Biochemist: The target is the ribonuclease P protein component from Phycisphaerales, possibly one domain of it: MKRYRFTSAQRLHGKTDFSAVYKQGKRWYGGPLVVVAVPNDLTFNRLGLSVSRKVGNAVKRHRIKRLLRESFRLSQCEHPIGYDIIIIVRPHDLLAQVEYQTILLKSLSKLHAKWGQVNLDSVTESCPEG
The starting binder is a nanobody, numbered sequentially along the chain shown: QVQLVESGGGSVQAGGSLRLSCAASGRTFSDFNMAWFRQAPGKERENVAVILWDGSSTYYAESVKGRFTISRDNAKNTVYLQMNSLKPEDTAVYYCAADENGDEYYDLAEIYQYWGQGTQVTVSS

This is the structural model for those sequences.
Amino acid sequence: MKRYRFTSAQRLHGKTDFSAVYKQGKRWYGGPLVVVAVPNDLTFNRLGLSVSRKVGNAVKRHRIKRLLRESFRLSQCEHPIGYDIIIIVRPHDLLAQVEYQTILLKSLSKLHAKWGQVNLDSVTESCPEG
Amino acid sequence: QVQLVESGGGSVQAGGSLRLSCAASGRTFSDFNMAWFRQAPGKERENVAVILWDGSSTYYAESVKGRFTISRDNAKNTVYLQMNSLKPEDTAVYYCAADENGDEYYDLAEIYQYWGQGTQVTVSS
């Protein structure tokens, strides 16, 4: 199995990054997840998570964050490229990793179309080389 | 669907006090983060105060700490902003806002889904 990386450079950091995405991003409501995305000027996607205390206790929140980061990491070869992304988690019963991954991929496809970038050329073939 | 209606704005001399009210309808607002924002002419909307869905966690802009107090009354489905020691710099349209998701970036206007129409506060020197 090829190894996929999720590095610090692929994370949104702090209020400034989150504010920029919230101000300019388009939203998709994918059931338990609200996905916000805005084009960036990078050759890769960045991810931020918003998992409030409303979602559950610290254990549940940490587990959801881990599952979402893993879903992002494992599916990155299928993402449209060049987006800053926030996932806002709504209260819900915990899902399997593959279910989160499916919601994420559908949401990004819909958001990519909303930005008027329906061309599939954004898929990166070099992703599996790690 | 949540509706928010502000009241209690008006004109007051510097050093005076006002109490703003925000009546929420549609459902119990105890599930929502509630906030007050303000916008002075020619300026961006800024956070003034936040009270979280738990009813006890509160946050304030540095410019209003010690002078303003946010509170909520779940039985009346209402959020309040007590404004003491008012200054001319506090002159603005004040908005009540609600976030049903409980976003951790609670001082960013962009995370709030519901907004009131605003109430004018004018503080004369």
């Amino acid at each position: 199995m090829k190894r996929y990386r999720f590095t610090s450079a692929q994370r949104l950091h702090g209020k400034t990054d989150f504010s920029a995405v919230y101000k300019q991003g388009k939203r998709w409501y994918g059931g338990p997840l609200v996905v916000v995305a805005v084009p960036n000027d990078l050759t890769f996607n960045r991810l931020g998570l918003s998992v409030s205390r409303k979602v559950g206790n610290a254990v549940k929140r940490h587990r959801i964050k881990r599952l979402l980061r893993e879903s992002f990491r494992l599916s990155q070869c299928e993402h449209p490229i060049g987006y800053d992304i926030i996932i806002i988690v709504r209260p819900h019963d915990l899902l399997a990793q593959v279910e989160y991954q499916t919601i994420l991929l559908k949401s990004l496809s819909k958001l990519h179309a909303k930005w008027g970038q329906v061309n599939l050329d954004s898929v990166t073939e070099s992703c599996p080389e790690g | 669907q949540v509706q928010l209606v502000e009241s209690g704005g008006g004109s007051v001399q510097a050093g005076g006090s006002l109490r703003l009210s925000c009546a929420a309808s549609g459902r119990t607002f105890s599930d929502f983060n509630m906030a007050w924002f303000r916008q002075a002419p020619g300026k961006e909307r800024e956070n003034v105060a936040v009270i979280l869905w738990d009813g006890s966690s509160t946050y304030y802009a540095e410019s209003v700490k010690g002078r303003f107090t946010i509170s909520r009354d779940n039985a009346k489905n209402t959020v309040y902003l007590q404004m003491n020691s008012l200054k001319p710099e506090d002159t603005a349209v004040y908005y009540c806002a609600a976030d049903e998701n409980g976003d951790e970036y609670y001082d960013l206007a962009e995370i709030y889904q519901y907004w009131g129409q605003g109430t004018q506060v004018t503080v004369s020197s």
Where does it sit?

Structural biologist: On a patch built from two helical stretches of the target, K15 to K23 and R53 to K54, with strand and loop residues such as R27, S50 and S52 between them. The binder's CDR3 does most of the work. D107 forms a salt bridge with K15, Y105 lies against K15 and F18, L108 covers S19 and Y22, and I111 also meets Y22. E110 rests on Y22 and K23, and its backbone hydrogen-bonds to R27. D103 hydrogen-bonds to Y22 and S50, while the backbones of E100 and G102 bond to K54 and S52. From CDR1, D31 offers a backbone hydrogen bond to K54; from CDR2, W53 covers R53 and K54. Nothing here was tested at the bench: structures and outcomes alike are computed.

Biochemist: Take S to G at position 57 in CDR2, with G to N at 102, D to L at 107 and L to V at 108 in CDR3. Do these substitutions confer improved recognition of the target?

Structural biologist: No, recognition is predicted to worsen severely, so the parent sequence stays. The model finds no reliable placement for this mutant, leaving no new contacts to read. In the parent sequence, S57 only grazes R53, but D107 pairs with K15. Leucine cannot carry that charge, which is a likely part of the problem, though four changes came together.

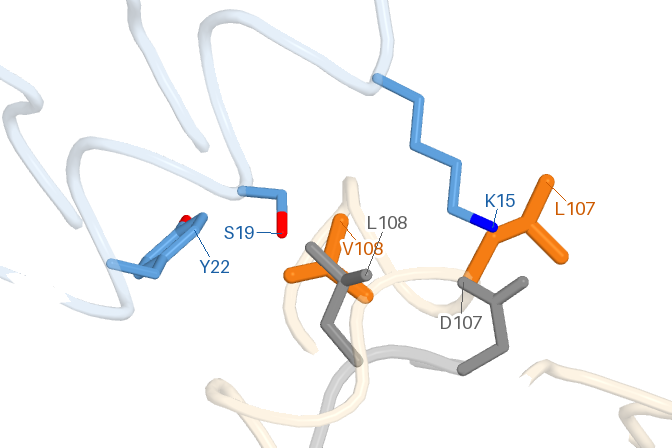
L to V at position 108 and D to L at 107, near target residues K15, S19 and Y22; old side chains are gray, new ones orange and target residues blue. Each close-up shows one of several predicted models, with close polar atoms joined by dashes; only those that persist from model to model count as bonds in the text.

Biochemist: If we introduced D to N at position 31, D to N at 103 and E to Y at 110, should we expect the binder to improve?

Structural biologist: Yes, improvement is expected, and all three substitutions carry forward. N31 keeps the backbone bond to K54, and Y110 keeps E110's contacts with Y22, K23 and R27. The visible change is at 103: asparagine still hydrogen-bonds to Y22, gives up S50, and now lies against I88. Perhaps an uncharged side chain suits that hydrophobic neighbor better than aspartate did.

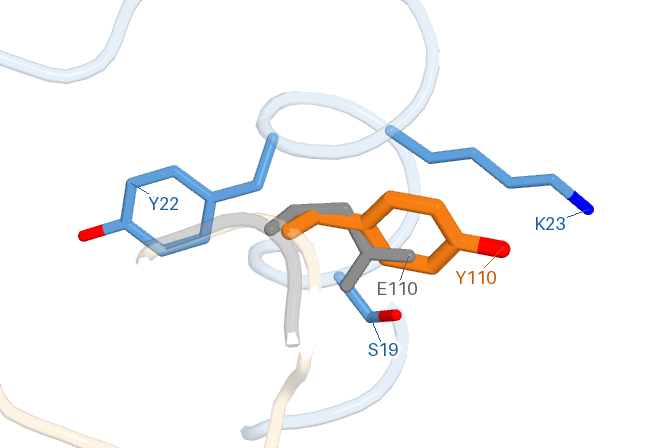
E to Y at position 110, near target residues S19, Y22 and K23.

Biochemist: On that new parent sequence, does combining N to Y at 31, G to S at 102, E to Q at 104 and I to M at 111 weaken binding?

Structural biologist: Yes, it is predicted to, and the mutant is dropped. Y31 and M111 hold the contacts their predecessors made with K54 and Y22. But S102 loses the backbone bond to S52, Q104 no longer reaches S50 and V51, and the unchanged N103 lets go of Y22 and I88. E100 gains a salt bridge with the target's R90, and Q113 a hydrogen bond to Y29. Those gains probably don't repay the loosened middle of CDR3.

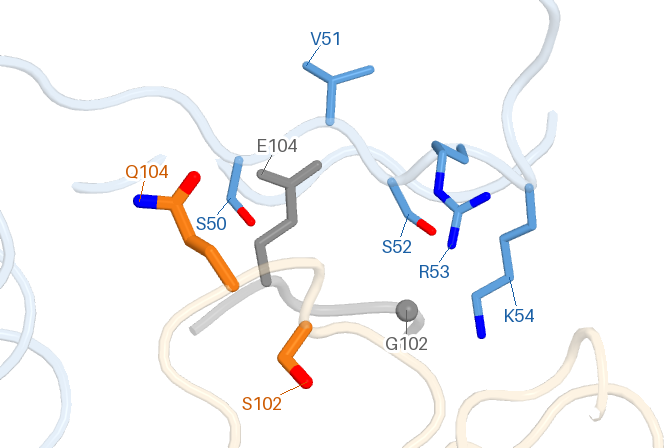
G to S at position 102 and E to Q at 104, near target residues S50, V51, S52, R53 and K54.

Biochemist: Do Y to P at position 105 and A to E at 109 improve complementarity at the interface with the target?

Structural biologist: No, binding is predicted to worsen drastically, and the parent sequence stands. Y105 had been lying against K15 and F18, while A109 had no lasting contact. The mutant has no trustworthy pose. Proline's rigidity may disturb the CDR3 loop, but the glutamate could share the blame.

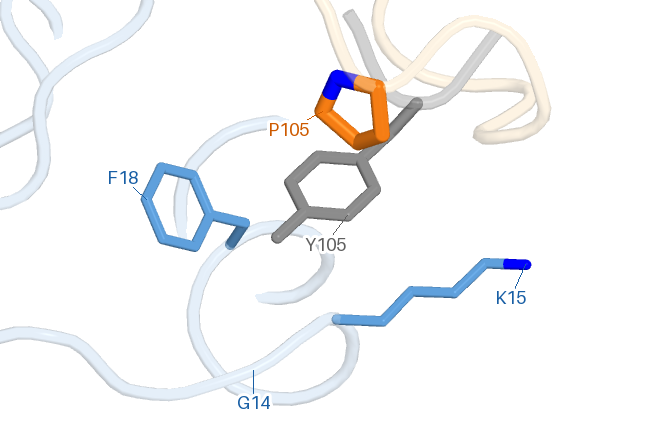
Y to P at position 105, near target residues G14, K15 and F18.

Biochemist: Is the variant with G to L at 102, Y to W at 105 and D to S at 107 going to bind the target worse?

Structural biologist: Yes, far worse by prediction, so nothing is kept. The parent sequence has G102's backbone bonded to S52, Y105 on K15 and F18, and D107 paired with K15. None of these can be traced in the mutant, whose placement is unresolved. Serine has no charge to offer K15, a plausible contributor alongside two much bulkier side chains.

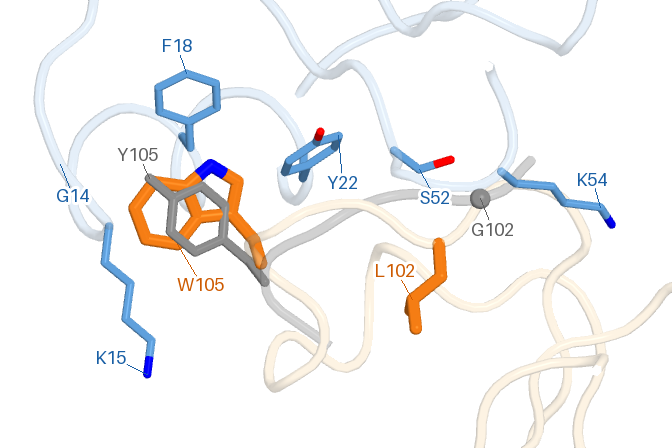
Y to W at position 105 and G to L at 102, near target residues G14, K15, F18, Y22, S52 and K54.

Biochemist: Do N to S at position 103, L to S at 108 and Y to E at 110 confer improved recognition?

Structural biologist: No, recognition is predicted to collapse, and the parent sequence is retained. There, N103 contacts Y22 and I88, L108 covers K15 and S19, and Y110 rests on Y22 and K23 with a backbone bond to R27. The mutant's pose is too uncertain to compare. Serine at 108 is small and polar, so it probably gives up much of leucine's hydrophobic cover.

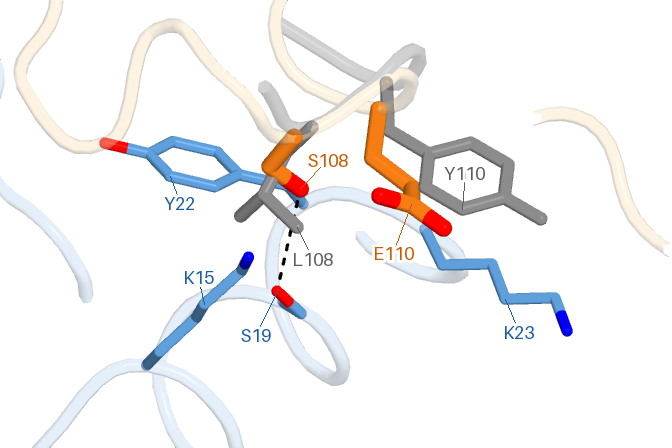
Y to E at position 110 and L to S at 108, near target residues K15, S19, Y22 and K23.

Biochemist: If we introduced N to M at 31, W to Y at 53, N to V at 103 and Y to M at 105, should we expect improvement?

Structural biologist: No, expect no meaningful change; the parent sequence remains. M31 keeps the backbone bond to K54, and Y53 still covers K54. V103 trades the hydrogen bond to Y22 for hydrophobic contact with Y22 and I88. M105 stays on K15 and F18 and extends to S19 and Y22, while L108 moves from K15 toward Y22. The gains and losses seem to balance.

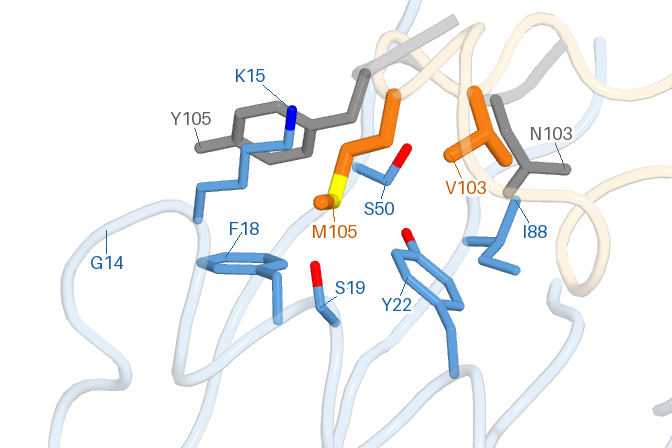
Y to M at position 105 and N to V at 103, near target residues G14, K15, F18, S19, Y22, S50 and I88.

Biochemist: Does pairing N to M at 103 with D to N at 107 weaken binding?

Structural biologist: Yes, profoundly, according to the prediction, so neither is adopted. M103 still touches Y22 and I88, without the hydrogen bond, and N31 now lies against K54. N107, however, has no lasting contact. Asparagine lacks aspartate's charge, so the lost salt bridge with K15 is the likelier cause, though the pair was not separated.

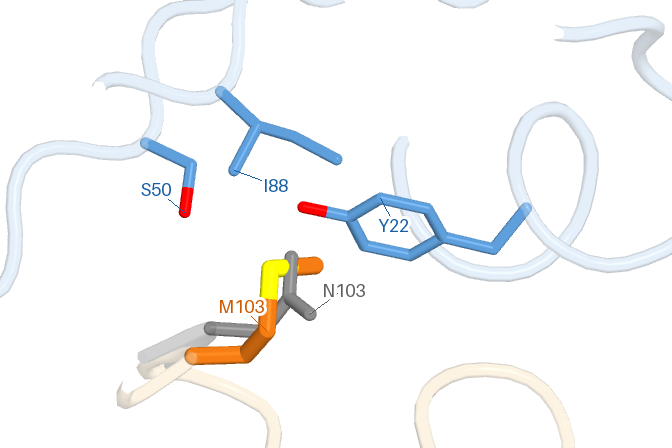
N to M at position 103, near target residues Y22, S50 and I88.

Biochemist: Do N to D at 31, N to D at 101, Y to M at 105 and Y to E at 110 improve complementarity?

Structural biologist: No, binding is predicted to worsen greatly, and the parent sequence is unchanged. On paper the contacts look rich. D101, replacing an asparagine that made only glancing contacts, forms salt bridges with R27 and R90. E104 gains one with K65 and touches S50 and V51. D31 and M105 keep their predecessors' contacts. E110 stays on Y22 and K23 and bonds to S19, but loses the backbone bond to R27. These contacts don't account for so large a drop.

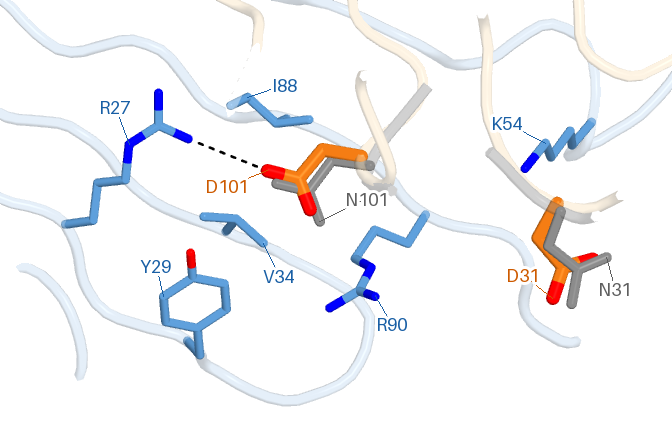
N to D at position 101 and N to D at 31, near target residues R27, Y29, V34, K54, I88 and R90.

Biochemist: Is the variant with N to F at 31, G to M at 102, L to I at 108 and I to L at 111 going to bind worse?

Structural biologist: Yes, much worse as modelled; the parent sequence holds. Before the change, the backbones at 31 and 102 bond to K54 and S52, L108 covers K15 and S19, and I111 meets Y22. Afterward, no dependable pose emerges. Swapping leucine and isoleucine is chemically mild, so the contacts leave the cause open.

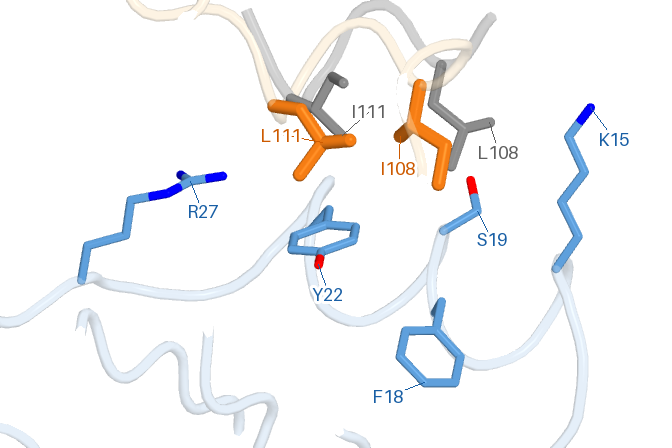
L to I at position 108 and I to L at 111, near target residues K15, F18, S19, Y22 and R27.

Biochemist: Do N to Q at 101, L to F at 108 and I to L at 111 confer improved recognition?

Structural biologist: No, recognition is predicted to deteriorate badly, and the parent sequence stays. N101 only skims a group including Y29, I88 and R90, whereas L108 and I111 make fuller contact with the K15 to Y22 helix. The mutant cannot be placed confidently. Phenylalanine may be too large for leucine's spot, but that is only one candidate.

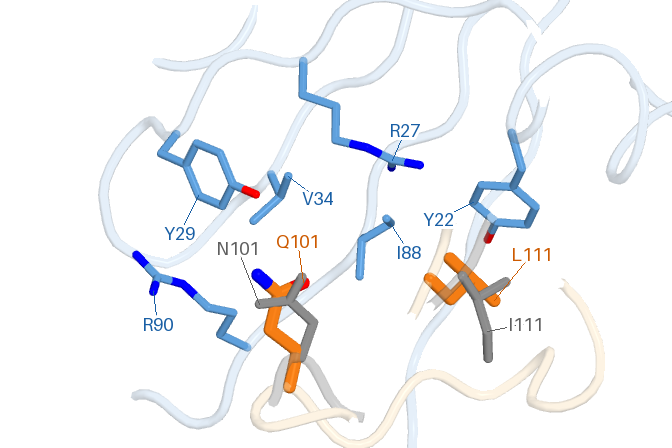
N to Q at position 101 and I to L at 111, near target residues Y22, R27, Y29, V34, I88 and R90.

Biochemist: If we introduced N to L at 101, G to N at 102, Y to Q at 105 and I to T at 111, should we expect the binder to improve?

Structural biologist: Yes, improvement is predicted, and all four become part of the parent sequence. L101 settles against I88, N102 preserves the backbone bond to S52, and T111 stays on Y22. Q105 leaves K15 but covers F18 and Y22, hydrogen-bonds to Y22 and S50, and reaches the backbone of L49. N103 regains S50, E104 touches S50, and N31 touches K54; Y110's backbone bond to R27 is lost. Glutamine's polar end probably helps at 105, though the gain belongs to the set.

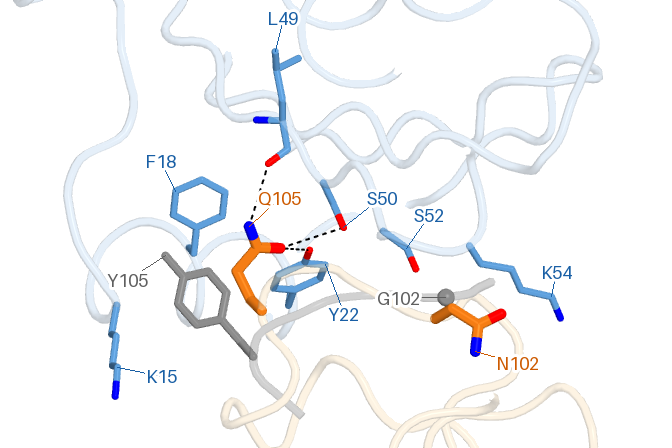
Y to Q at position 105 and G to N at 102, near target residues K15, F18, Y22, L49, S50, S52 and K54.

Biochemist: Does N to L at 31 with E to K at 104 weaken binding?

Structural biologist: Yes, very strongly by prediction, so both are rejected. E104 had paired with K65, bonded to V51's backbone and lain against S50 and V51. K104 keeps only its own backbone bond to S50 and places a positive charge near K65. That repulsion is a likely cause. L31 keeps its backbone bond but no longer lies against K54, and Q105 loses L49.

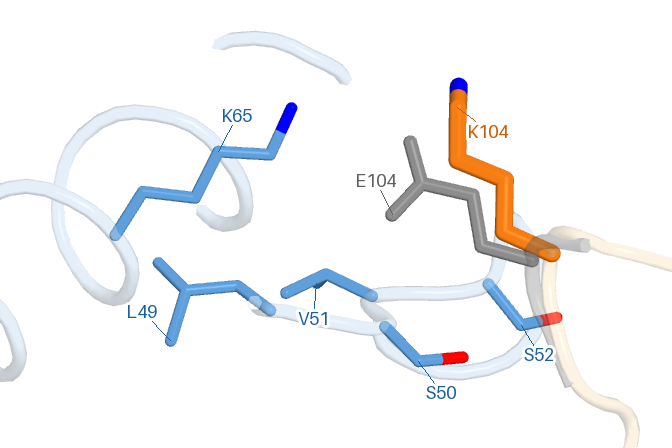
E to K at position 104, near target residues L49, S50, V51, S52 and K65.

Biochemist: Do N to S at 31, E to G at 104 and L to G at 108 improve complementarity?

Structural biologist: No, binding is predicted to worsen heavily, and the parent sequence persists. The nanobody shifts on the target. G104 and G108 make no lasting contact, where E104 had held S50, V51 and K65 and L108 had covered K15, F18, S19 and Y22. S31 keeps its backbone bond to K54, but N102's bond to S52 and N103's to Y22 disappear. Glycine has no side chain to replace either anchor, which probably matters.

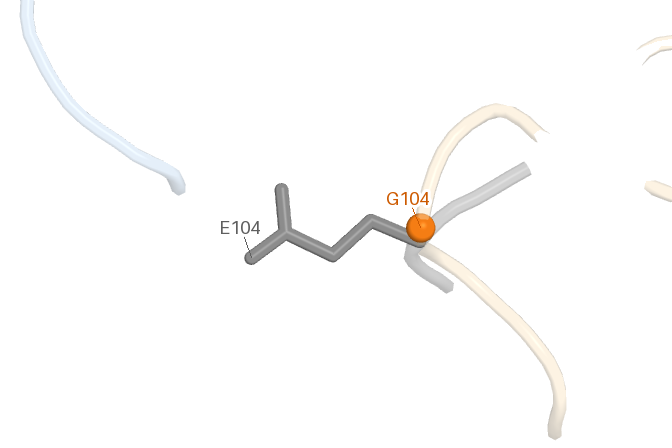
E to G at position 104, with the old binder laid onto the new pose; no target residue is close enough to be drawn.

Biochemist: Is the variant with N to D at 31 and S to R at 57 going to bind the target worse?

Structural biologist: No, better, by prediction, and both substitutions are kept. D31 retains the backbone bond to K54 and adds a salt bridge with it, a natural match of opposite charges. R57 is less obvious: it lies against R53 despite their like charges, replacing S57's hydrogen bond, and the binder's D54 loses its salt bridge with R53. N102 also comes to rest on K54. The aspartate is the easier half to rationalize, but the two were not tried apart.

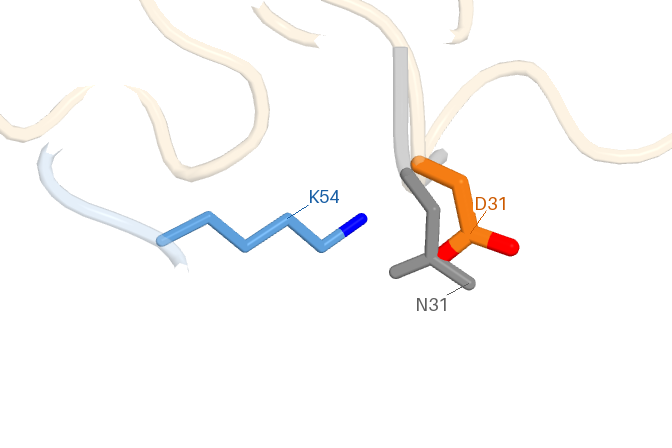
N to D at position 31, near target residue K54.

Biochemist: Do Y to G at 59 in CDR2 and Y to W at 110 confer improved recognition?

Structural biologist: No, recognition is predicted to fail almost entirely, leaving the parent sequence as it was. Y59 merely brushes R53, while Y110 rests on Y22 and K23. The mutant's pose is unreliable, so the contacts can't say which change hurts. Tryptophan's extra bulk at 110 is one possibility.

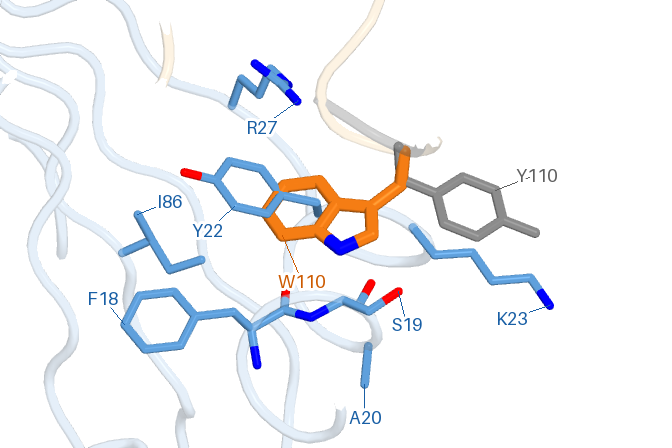
Y to W at position 110, laid onto the earlier design's pose, near target residues F18, S19, A20, Y22, K23, R27 and I86.

Biochemist: If we introduced R to S at 57, N to G at 102 and N to S at 103, should we expect improvement?

Structural biologist: No, expect a decline; the parent sequence is kept. S57 recovers a hydrogen bond to R53, and G102 keeps its backbone bond to S52 but leaves K54. S103 only skims Y22, S50 and I88, where N103 had bonded to the first two and lain against Y22 and I88. Q105 also loses S50. New contacts from D31 and E100 to K54, and from L101 to V34, don't offset this in the prediction. Serine is probably too short at 103.

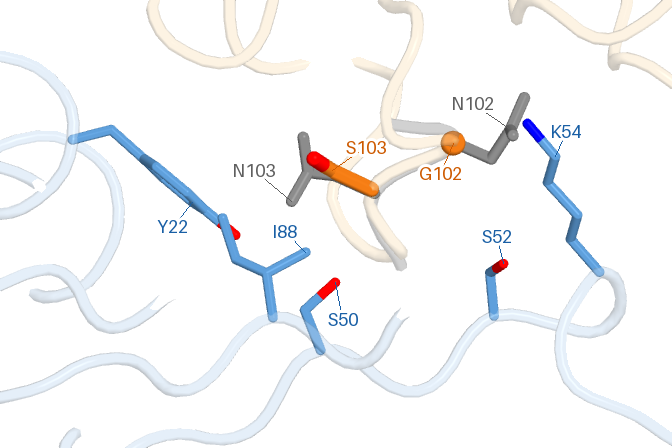
N to S at position 103 and N to G at 102, near target residues Y22, S50, S52, K54 and I88.

Biochemist: Does Y to L at 59 with L to P at 108 weaken binding?

Structural biologist: Yes, drastically, the prediction says, and neither is retained. Y59 makes only slight contact with R53, but L108 spans K15, F18, S19 and Y22. No credible pose survives. Proline is rigid and covers less than leucine, a reasonable suspicion for position 108.

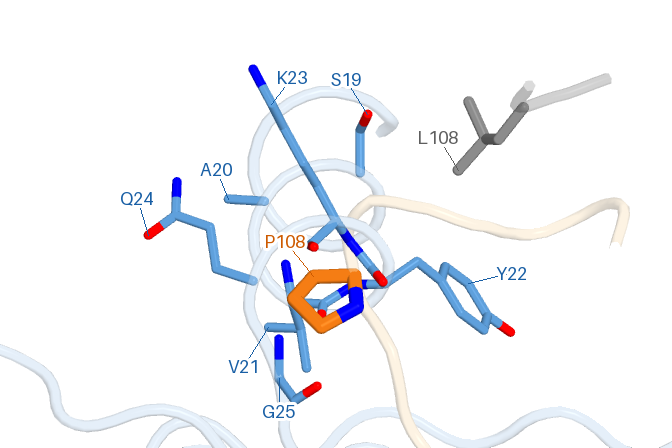
L to P at position 108, laid onto the earlier design's pose, near target residues S19, A20, V21, Y22, K23, Q24 and G25.

Biochemist: Which design is the overall best, then?

Structural biologist: The parent sequence as it stood after N to D at 31 and S to R at 57, predicted to be far better than the start: QVQLVESGGGSVQAGGSLRLSCAASGRTFSDFNMAWFRQAPGKERENVAVILWDGSRTYYAESVKGRFTISRDNAKNTVYLQMNSLKPEDTAVYYCAADELNNEQYDLAYTYQYWGQGTQVTVSS
Relative to the start it carries R57, L101, N102, N103, Q105, Y110 and T111; position 31 is aspartate again.

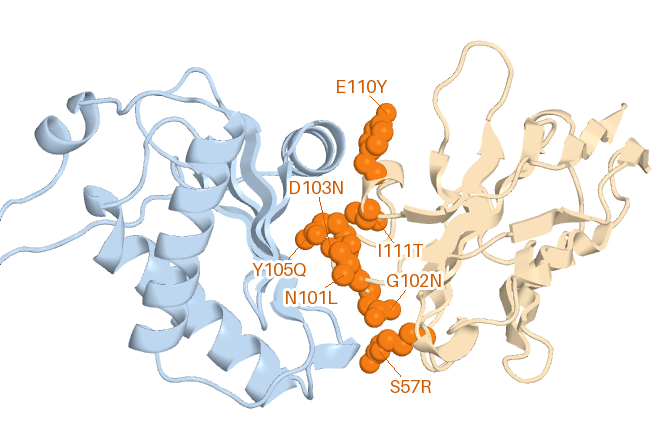
The whole final complex, with the target pale blue, the binder pale orange, and the side chains that differ from the start as orange spheres.

Biochemist: So what does this target want from a binder?

Structural biologist: Since every mutant combined substitutions, these are leanings in the predictions, not isolated effects. The target's lysines favor acids opposite them: D107 for K15, E104 for K65 and D31 for K54. Every replacement at 107 or 104 came with a predicted loss, so keep those charges, and above all avoid lysine at 104. Position 31 is looser, because its backbone bond to K54 survives in every mutant with a readable pose.

Along the K15 to Y22 helix, the predictions favor leucine at 108; valine, isoleucine, phenylalanine, serine, glycine and proline all appeared in mutants that fared far worse. Position 105 favors a flexible side chain that can also hydrogen-bond, and glutamine does best there. Methionine was neutral in one combination and part of a failure in another; proline and tryptophan appeared only in failures. Tyrosine at 110 and threonine at 111 suit the surface around Y22.

Near S50 and I88, asparagine at 103 serves both neighbors, valine looks tolerable, and serine seems too small. Leucine at 101 suits I88. At 102, asparagine works in the best design, although it also appeared in an early failure, so what matters most there may be the backbone bond to S52. In CDR2, keep an aromatic residue at 53 over K54, and leave Y59 alone. Arginine at 57 is favored, but its closeness to R53 leaves the reason unsettled.